Side-chain swaps in an antibody Fv against a Lar family protein

The starting design is an antibody Fv modelled against a bacterial restriction alleviation protein of the Lar family.

Target: MEIYEMIDLQDCPRCFGPSILEEEDHSYYVMCMDCGCQSAPFSFKNDEDRLDAARRTAELWNTGKVIYTGRTE

Starting design: VH: QVQLQESGPGLVKPSETLSLTCTVSGFLSKFSKWHWVRQAPGKGLEWLGVIELSGTTDYNTPFTSRLTISVDTSKNQFSLKLSSVTAADTAVYYCARELIYIFDHWGQGTLVTVSS VL: EIVLTQSPDFQSVTPKEKVTITCRASQSISFYFHWYQQKPDQSPKLLIKHANKLVSGIPSRFSGSGSGTDFTLTINSLEAEDAATYYCQQSRDWTYTFGQGTKLEIK

Predicted starting complex, target first:
Amino acid sequence: MEIYEMIDLQDCPRCFGPSILEEEDHSYYVMCMDCGCQSAPFSFKNDEDRLDAARRTAELWNTGKVIYTGRTE
Amino acid sequence: QVQLQESGPGLVKPSETLSLTCTVSGFLSKFSKWHWVRQAPGKGLEWLGVIELSGTTDYNTPFTSRLTISVDTSKNQFSLKLSSVTAADTAVYYCARELIYIFDHWGQGTLVTVSS
Amino acid sequence: EIVLTQSPDFQSVTPKEKVTITCRASQSISFYFHWYQQKPDQSPKLLIKHANKLVSGIPSRFSGSGSGTDFTLTINSLEAEDAATYYCQQSRDWTYTFGQGTKLEIK
């Protein structure tokens, strides 16, 4: 079962667009496909830590804690 | 680890139906969608259509009257049927997996020639 | 329909030089944009997803930029193995489209 299947993501807290879980540099973060907002990344050191990192960044996203990295209106 | 393999006849007569099957190995995720893409010799990639595991389809506009995509989840297979073919339908046909907006796995492609 | 127009159609490049390929969408597609590489007689391979995210296993000399309508693929120090045709692709709508392709040759 893939990590992205084991977490729930709300729509973007800024623009309500679709969100996805992304992996970069041994870290997980959430990104809005429409406006580019992101959650703060959480690192994992091994496969055992992957789910925890994904859940922690998803919690930030789902409570509206985002970093604005894309264009704004 | 997902692998895709196209199969079907390499030669089809004009006016007949082109029929291909994509066999998928590995786990079927509920986030996966299955696409057919073709490439005429020396030409670019042309998207044909998509099917979800539910059976929901969407087709590229020029093909809506001739194209049928189906899925058999019990066999891990997706199929393409293109009716009333002409020489213009000669191409390499690819099946591809979409995972979350991207084509992350492609079959090796199969050449189908439409000729008398 | 969303049309993707690539530029240039063809480019001959000296090894170790920087290469830039552009793709323009006929309407905004936000980050629903991806780059593929296709070598002769091979299936396409995903290089860049979501406009600017390098896919795992792809050399870091590849990068992508842009959002909305104007997108760029950059190869920072071209290597001989990079000779291929490059396609942009949009996934904004369920009726996906590809650019016409950019063929890259090594001098």

Binder residues carry H: (heavy chain) or L: (light chain), and target residues have no prefix. Numbering runs sequentially along each chain. All structures and outcomes here are computed views of the interface, not laboratory findings.

The heavy chain meets the target's helical Tyr4 and Glu5, while H:Ile100 and H:Tyr101 reach Ile20 on a strand. The light chain surrounds Met33 and forms salt bridges with Glu22, Glu24 and Asp34. Each trial modifies the best design so far and is compared with it.

1. Q: Estimate whether L:K53V improves, impairs or maintains binding. A: It likely impairs binding severely. In CDR-L2, L:Lys53 forms a salt bridge with Glu24 and a hydrogen bond with Tyr29. Valine's short, nonpolar side chain can make neither, which may be why the variant has no reliable pose.

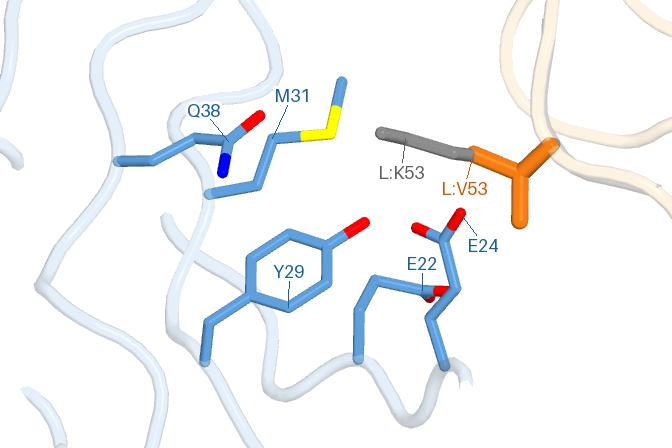
L:K53V overlaid on the earlier pose near Glu24 and Tyr29, with the old side chain gray, the new one orange and target residues blue. Dashes in these pictures mark polar contacts in a single prediction; the text goes by what most predictions agree on, which may be fewer bonds.

2. Q: Explain what H:I100M with L:K53N does to binding. A: The pair greatly impairs predicted binding. H:Ile100 in CDR-H3 rests against Tyr4 and Ile20, but the variant cannot be placed with confidence. Methionine stays hydrophobic, whereas asparagine removes the charge facing Glu24; either swap could contribute.

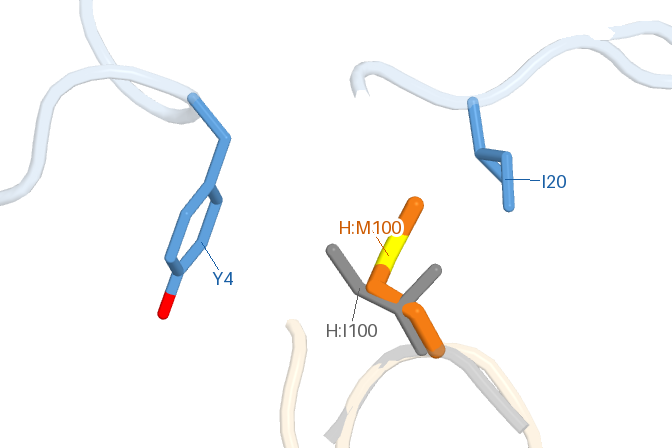
H:I100M on the earlier pose, beside Tyr4 and Ile20.

3. Q: Does H:T56D with L:K53E strengthen or weaken the complex? A: It weakens the modelled complex sharply, leaving the pose uncertain. H:Thr56 in CDR-H2 has no steady target contact, so the likelier cause is glutamate replacing lysine opposite Glu24, where like charges would repel.

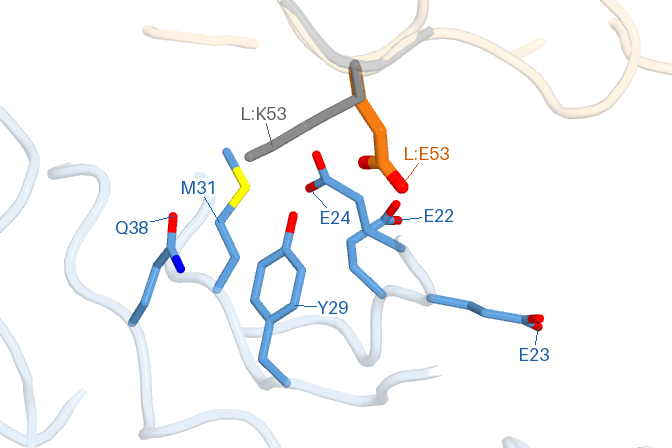
L:K53E on the earlier pose, near Glu22, Glu24 and Tyr29.

4. Q: Estimate how L:S30N with L:K53V affects binding. A: It likely impairs binding. L:Ser30 in CDR-L1 lies against Asp34, and valine again removes Glu24's partner. The setback is smaller than with L:K53V alone, but there is no dependable pose to show why.

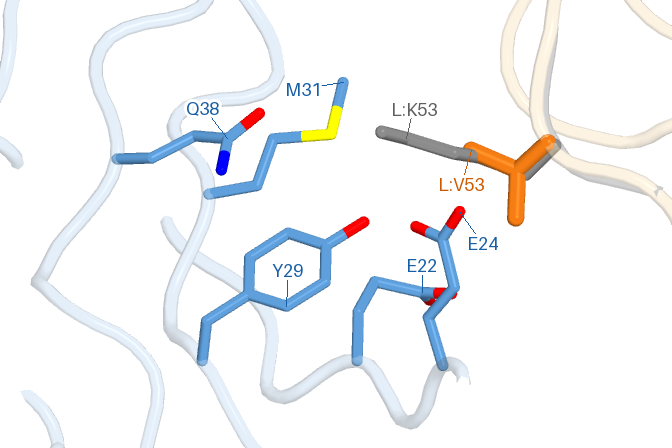
L:K53V on the earlier pose, near Glu24, Tyr29 and Met31.

5. Q: Explain what H:S29R with H:Y101M does to binding. A: Predicted binding falls steeply. H:Ser29 in CDR-H1 hydrogen-bonds to Glu5, and H:Tyr101 in CDR-H3 covers Ile20 and Met33. The variant's placement is unresolved; arginine may crowd the helix, or methionine may poorly replace a broad ring.

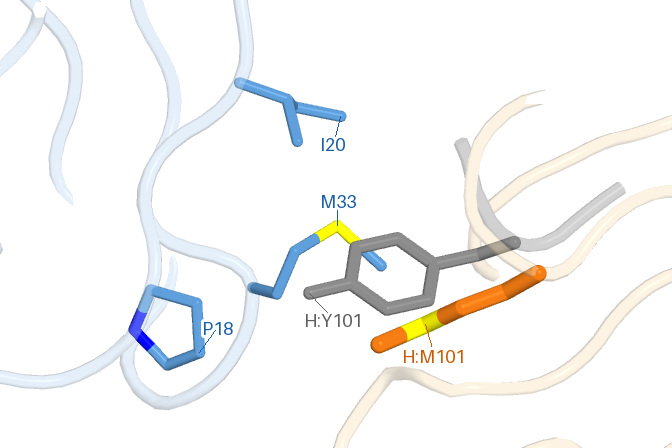
H:Y101M on the earlier pose, beside Pro18, Ile20 and Met33.

6. Q: Does L:S30G with L:Y32S strengthen or weaken the complex? A: It is predicted to weaken it. Both original CDR-L1 residues contact Asp34, L:Tyr32 through a hydrogen bond, and the tyrosine also leans on Met33. No trustworthy pose emerges, but the smaller replacements probably leave this patch less covered.

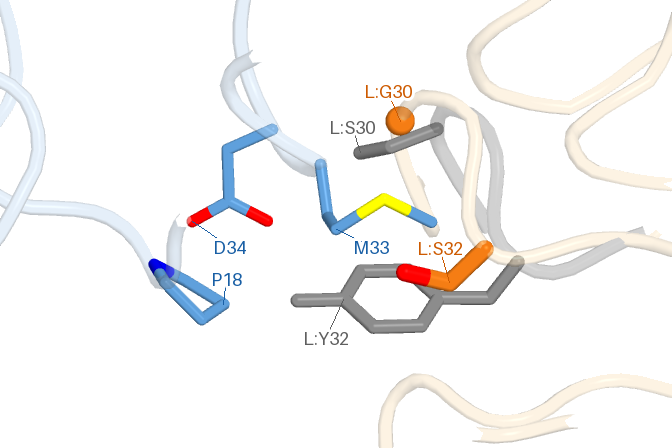
L:Y32S and L:S30G near Met33 and Asp34.

7. Q: Estimate whether H:S29G with H:F31K improves, impairs or maintains binding. A: It likely improves binding. In CDR-H1, H:Phe31 rests against Tyr4 and Glu5. Lysine keeps those contacts, hydrogen-bonds to the backbones of Tyr4 and Ile7, and forms a salt bridge with Asp8. Glycine gives up serine's hydrogen bond to Glu5, but the backbones of H:Lys30 and H:Lys31 now bond to that residue, and H:Arg97 pairs with Glu2. The added polar contacts plausibly explain the gain. Both swaps carry forward.

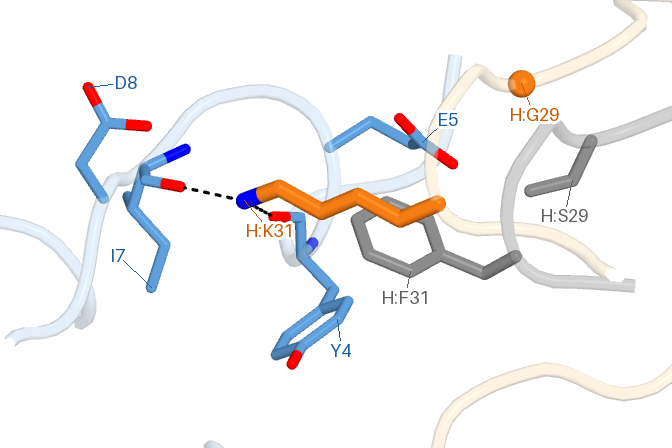
H:F31K and H:S29G with Tyr4, Glu5, Ile7 and Asp8.

8. Q: Explain what L:H50F does to binding. A: It badly impairs predicted binding. L:His50 in CDR-L2 touches Ile20 and Met33 while hydrogen-bonding to Glu22. Phenylalanine yields no convincing pose, perhaps because its larger ring has no polar atom to offer the acid.

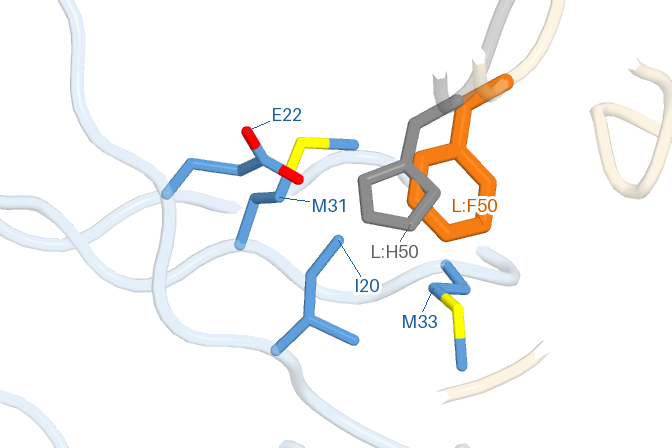
L:H50F among Ile20, Glu22, Met31 and Met33.

9. Q: Does H:K31I strengthen or weaken the complex? A: It weakens the modelled complex. Isoleucine still touches Tyr4 and Glu5 but loses lysine's hydrogen bonds and its salt bridge with Asp8. Elsewhere, L:Phe31 loses contact with Met31. This suggests that lysine's charged tip supplies something nonpolar contact alone cannot.

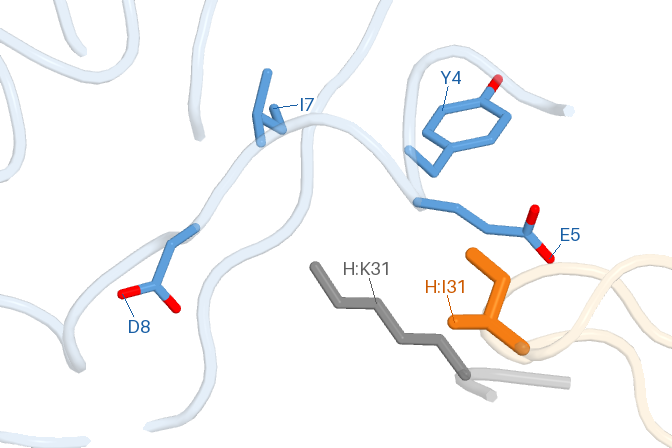
H:K31I with Tyr4, Glu5, Ile7 and Asp8.

10. Q: Estimate how H:G29A with L:S30D affects binding. A: It likely impairs binding greatly, and the pose becomes uncertain. H:Gly29 only grazes Glu5, while L:Ser30 sits against Asp34. The new aspartate may repel Asp34, though alanine could also restrict the heavy-chain loop.

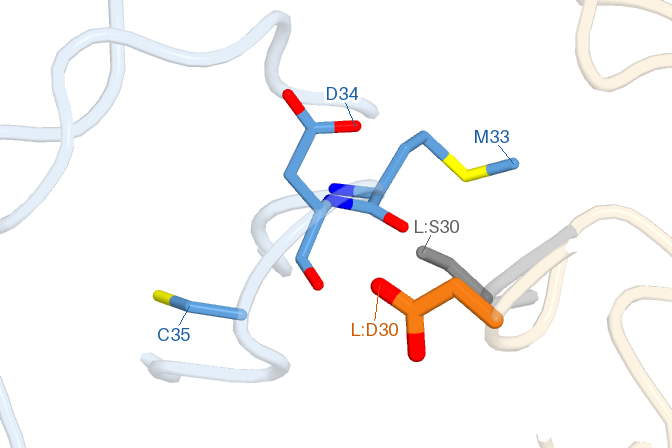
L:S30D on the earlier pose, beside Met33, Asp34 and Cys35.

11. Q: Explain what H:Y101T does to binding. A: It is expected to impair binding. Tyrosine spans Ile20 and Met33, whereas threonine merely brushes Met33. A short side chain seems unable to cover this hydrophobic patch.

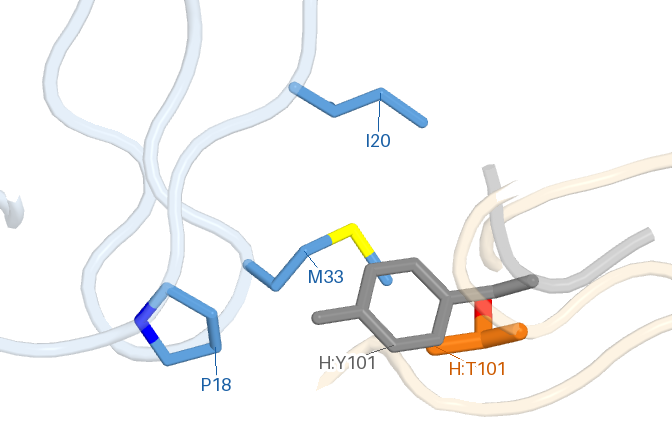
H:Y101T beside Pro18, Ile20 and Met33.

12. Q: Does H:L99K with H:Y101I strengthen or weaken the complex? A: The computed complex is weaker. H:Leu99 in CDR-H3 touches Glu2 and Tyr4; lysine keeps the Tyr4 contact and forms a salt bridge with Glu2. However, H:Ile101 reaches only Met33, and L:Ser30 leaves Asp34. Losing tyrosine's contact with Ile20 may outweigh the new charge pair.

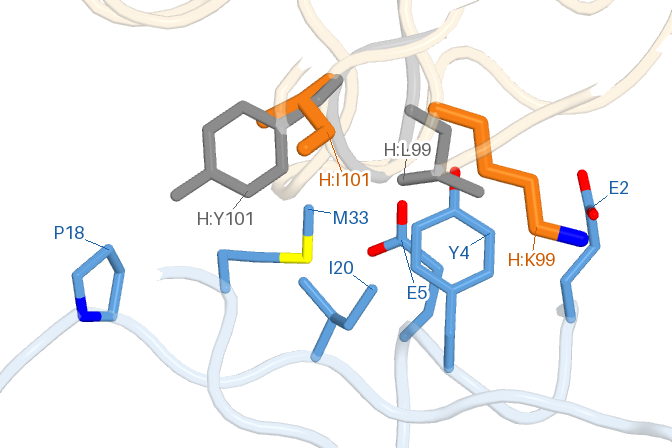
H:L99K and H:Y101I with Glu2, Tyr4, Ile20 and Met33.

13. Q: Estimate whether H:L99W with L:K53A improves, impairs or maintains binding. A: It likely impairs binding. Tryptophan lies against Tyr4 and Glu5 instead of Glu2 and Tyr4, while alanine loses the bonds to Glu24 and Tyr29 and only skims Glu22. The pose shifts: H:Arg97 pairs with Glu5 and H:Asp104 bonds to Tyr4, but H:Lys30 loses its bond to Glu5 and H:Lys31 its hold on Tyr4. Added bulk or lost charge could be responsible.

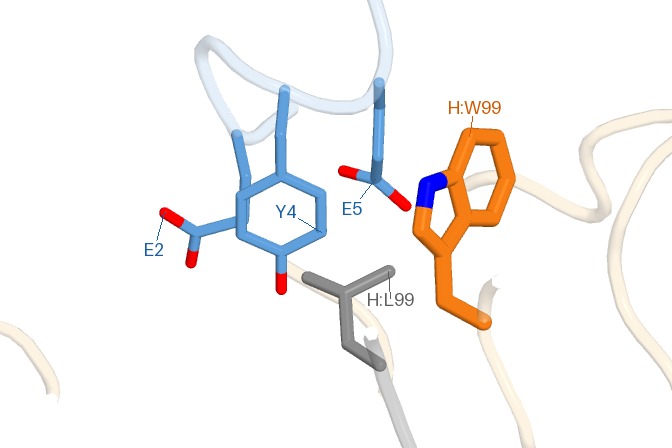
H:L99W beside Glu2, Tyr4 and Glu5.

14. Q: Explain what H:R97Y does to binding. A: It impairs predicted binding. This CDR-H3 position trades a salt bridge with Glu2 for a hydrogen bond to Tyr4. H:Phe27 gains contact with Glu2 and H:Lys30 with Glu5, but H:Lys31 loses its packing against Glu5 and its bonds to Ile7 and Asp8. Neutral contacts appear to be poor substitutes for charge pairs on this acidic stretch.

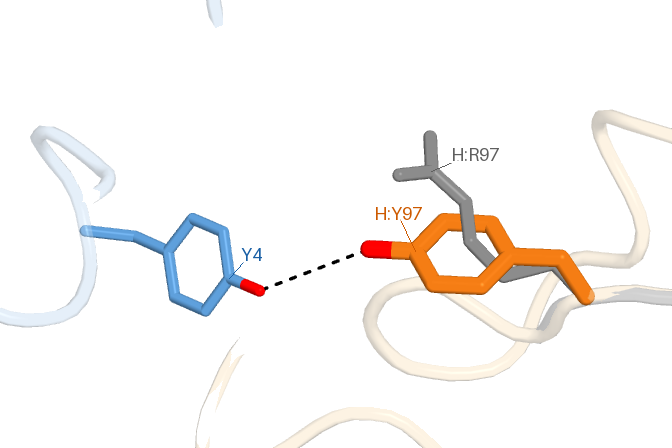
H:R97Y near Tyr4, with the old binder overlaid on the new pose.

15. Q: Does H:I100R strengthen or weaken the complex? A: It strengthens the modelled complex greatly. Arginine keeps isoleucine's contacts with Tyr4 and Ile20 and adds a salt bridge with Glu22. Its long hydrocarbon stem apparently does the nonpolar work while its charged tip reaches the acid. The swap carries forward.

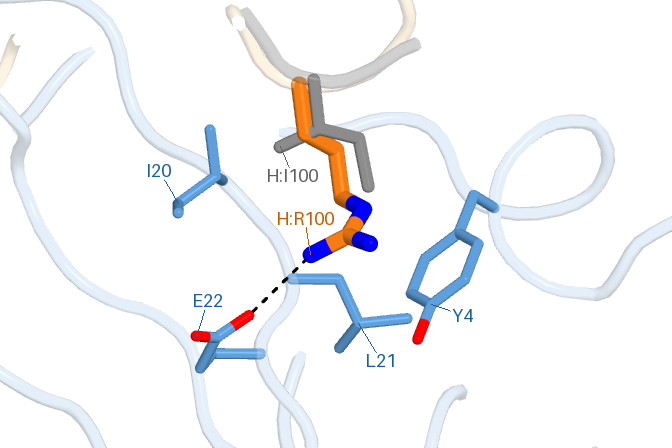
H:I100R with Tyr4, Ile20, Leu21 and Glu22.

16. Q: Estimate how H:S32Q with L:W94Y affects binding. A: It likely improves binding. In CDR-H1, glutamine hydrogen-bonds to Glu5 just as serine does, and neither ring at position 94 in CDR-L3 steadily touches the target. The contacts do not explain the gain, and neither swap is tested alone. Both carry forward.

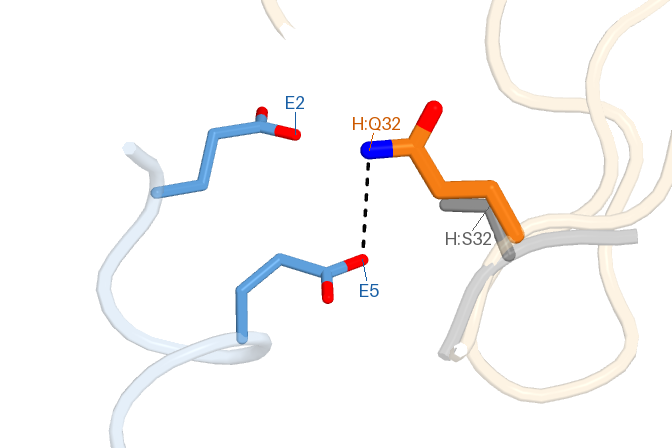
H:S32Q beside Glu2 and Glu5.

17. Q: Explain what H:K31Y with L:F31R does to binding. A: Predicted binding drops sharply, and no pose is reliable. Tyrosine cannot replace the salt bridge from H:Lys31 to Asp8. L:Phe31 in CDR-L1 nestles against Met31, Met33 and Gly36, with a backbone-to-backbone hydrogen bond to Met33, so arginine would bring charge to a largely nonpolar patch. Either change could be costly.

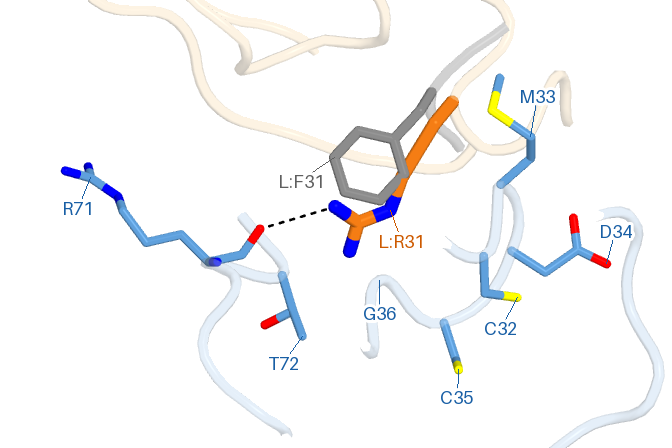
L:F31R on the earlier pose, near Met33, Asp34 and Gly36.

The best design overall comes from trial 16 and carries H:S29G, H:F31K, H:S32Q, H:I100R and L:W94Y. It is predicted to bind far better than the start, with a confidently modelled interface.

Final design: VH: QVQLQESGPGLVKPSETLSLTCTVSGFLGKKQKWHWVRQAPGKGLEWLGVIELSGTTDYNTPFTSRLTISVDTSKNQFSLKLSSVTAADTAVYYCARELRYIFDHWGQGTLVTVSS VL: EIVLTQSPDFQSVTPKEKVTITCRASQSISFYFHWYQQKPDQSPKLLIKHANKLVSGIPSRFSGSGSGTDFTLTINSLEAEDAATYYCQQSRDYTYTFGQGTKLEIK

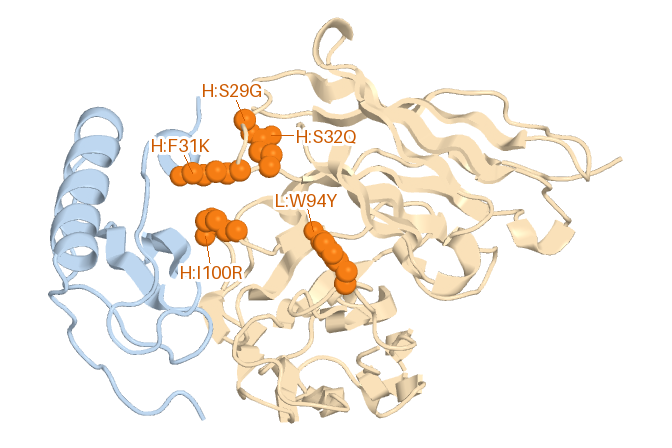
The final complex, with the target pale blue, the binder pale orange and side chains that differ from the start as orange spheres.

Against this target, the predictions favor positive charges around a well-covered hydrophobic center. Near the helix, they favor H:Lys31 for Asp8 and the neighboring backbone, H:Arg97 for Glu2, and H:Leu99 against Tyr4, with H:Gln32 hydrogen-bonding to Glu5. The largest gain comes from H:Arg100, which combines nonpolar contact with a salt bridge to Glu22 and, in the final model, a bond to the Leu21 backbone.

Over Ile20 and Met33, the favored side chains are rings: H:Tyr101, L:His50 with its polar edge toward Glu22, and, on the evidence of paired swaps only, L:Phe31 and L:Tyr32. L:Lys49 also pairs with Glu22 but is untested. L:Lys53 is worth keeping because every variant lacking it fares worse, although it is not among the final model's contacts.

The predictions disfavor shrinking these rings, replacing L:His50 with a purely nonpolar ring, removing the charges that face the target's acids, and placing acidic side chains opposite Glu24 or Asp34.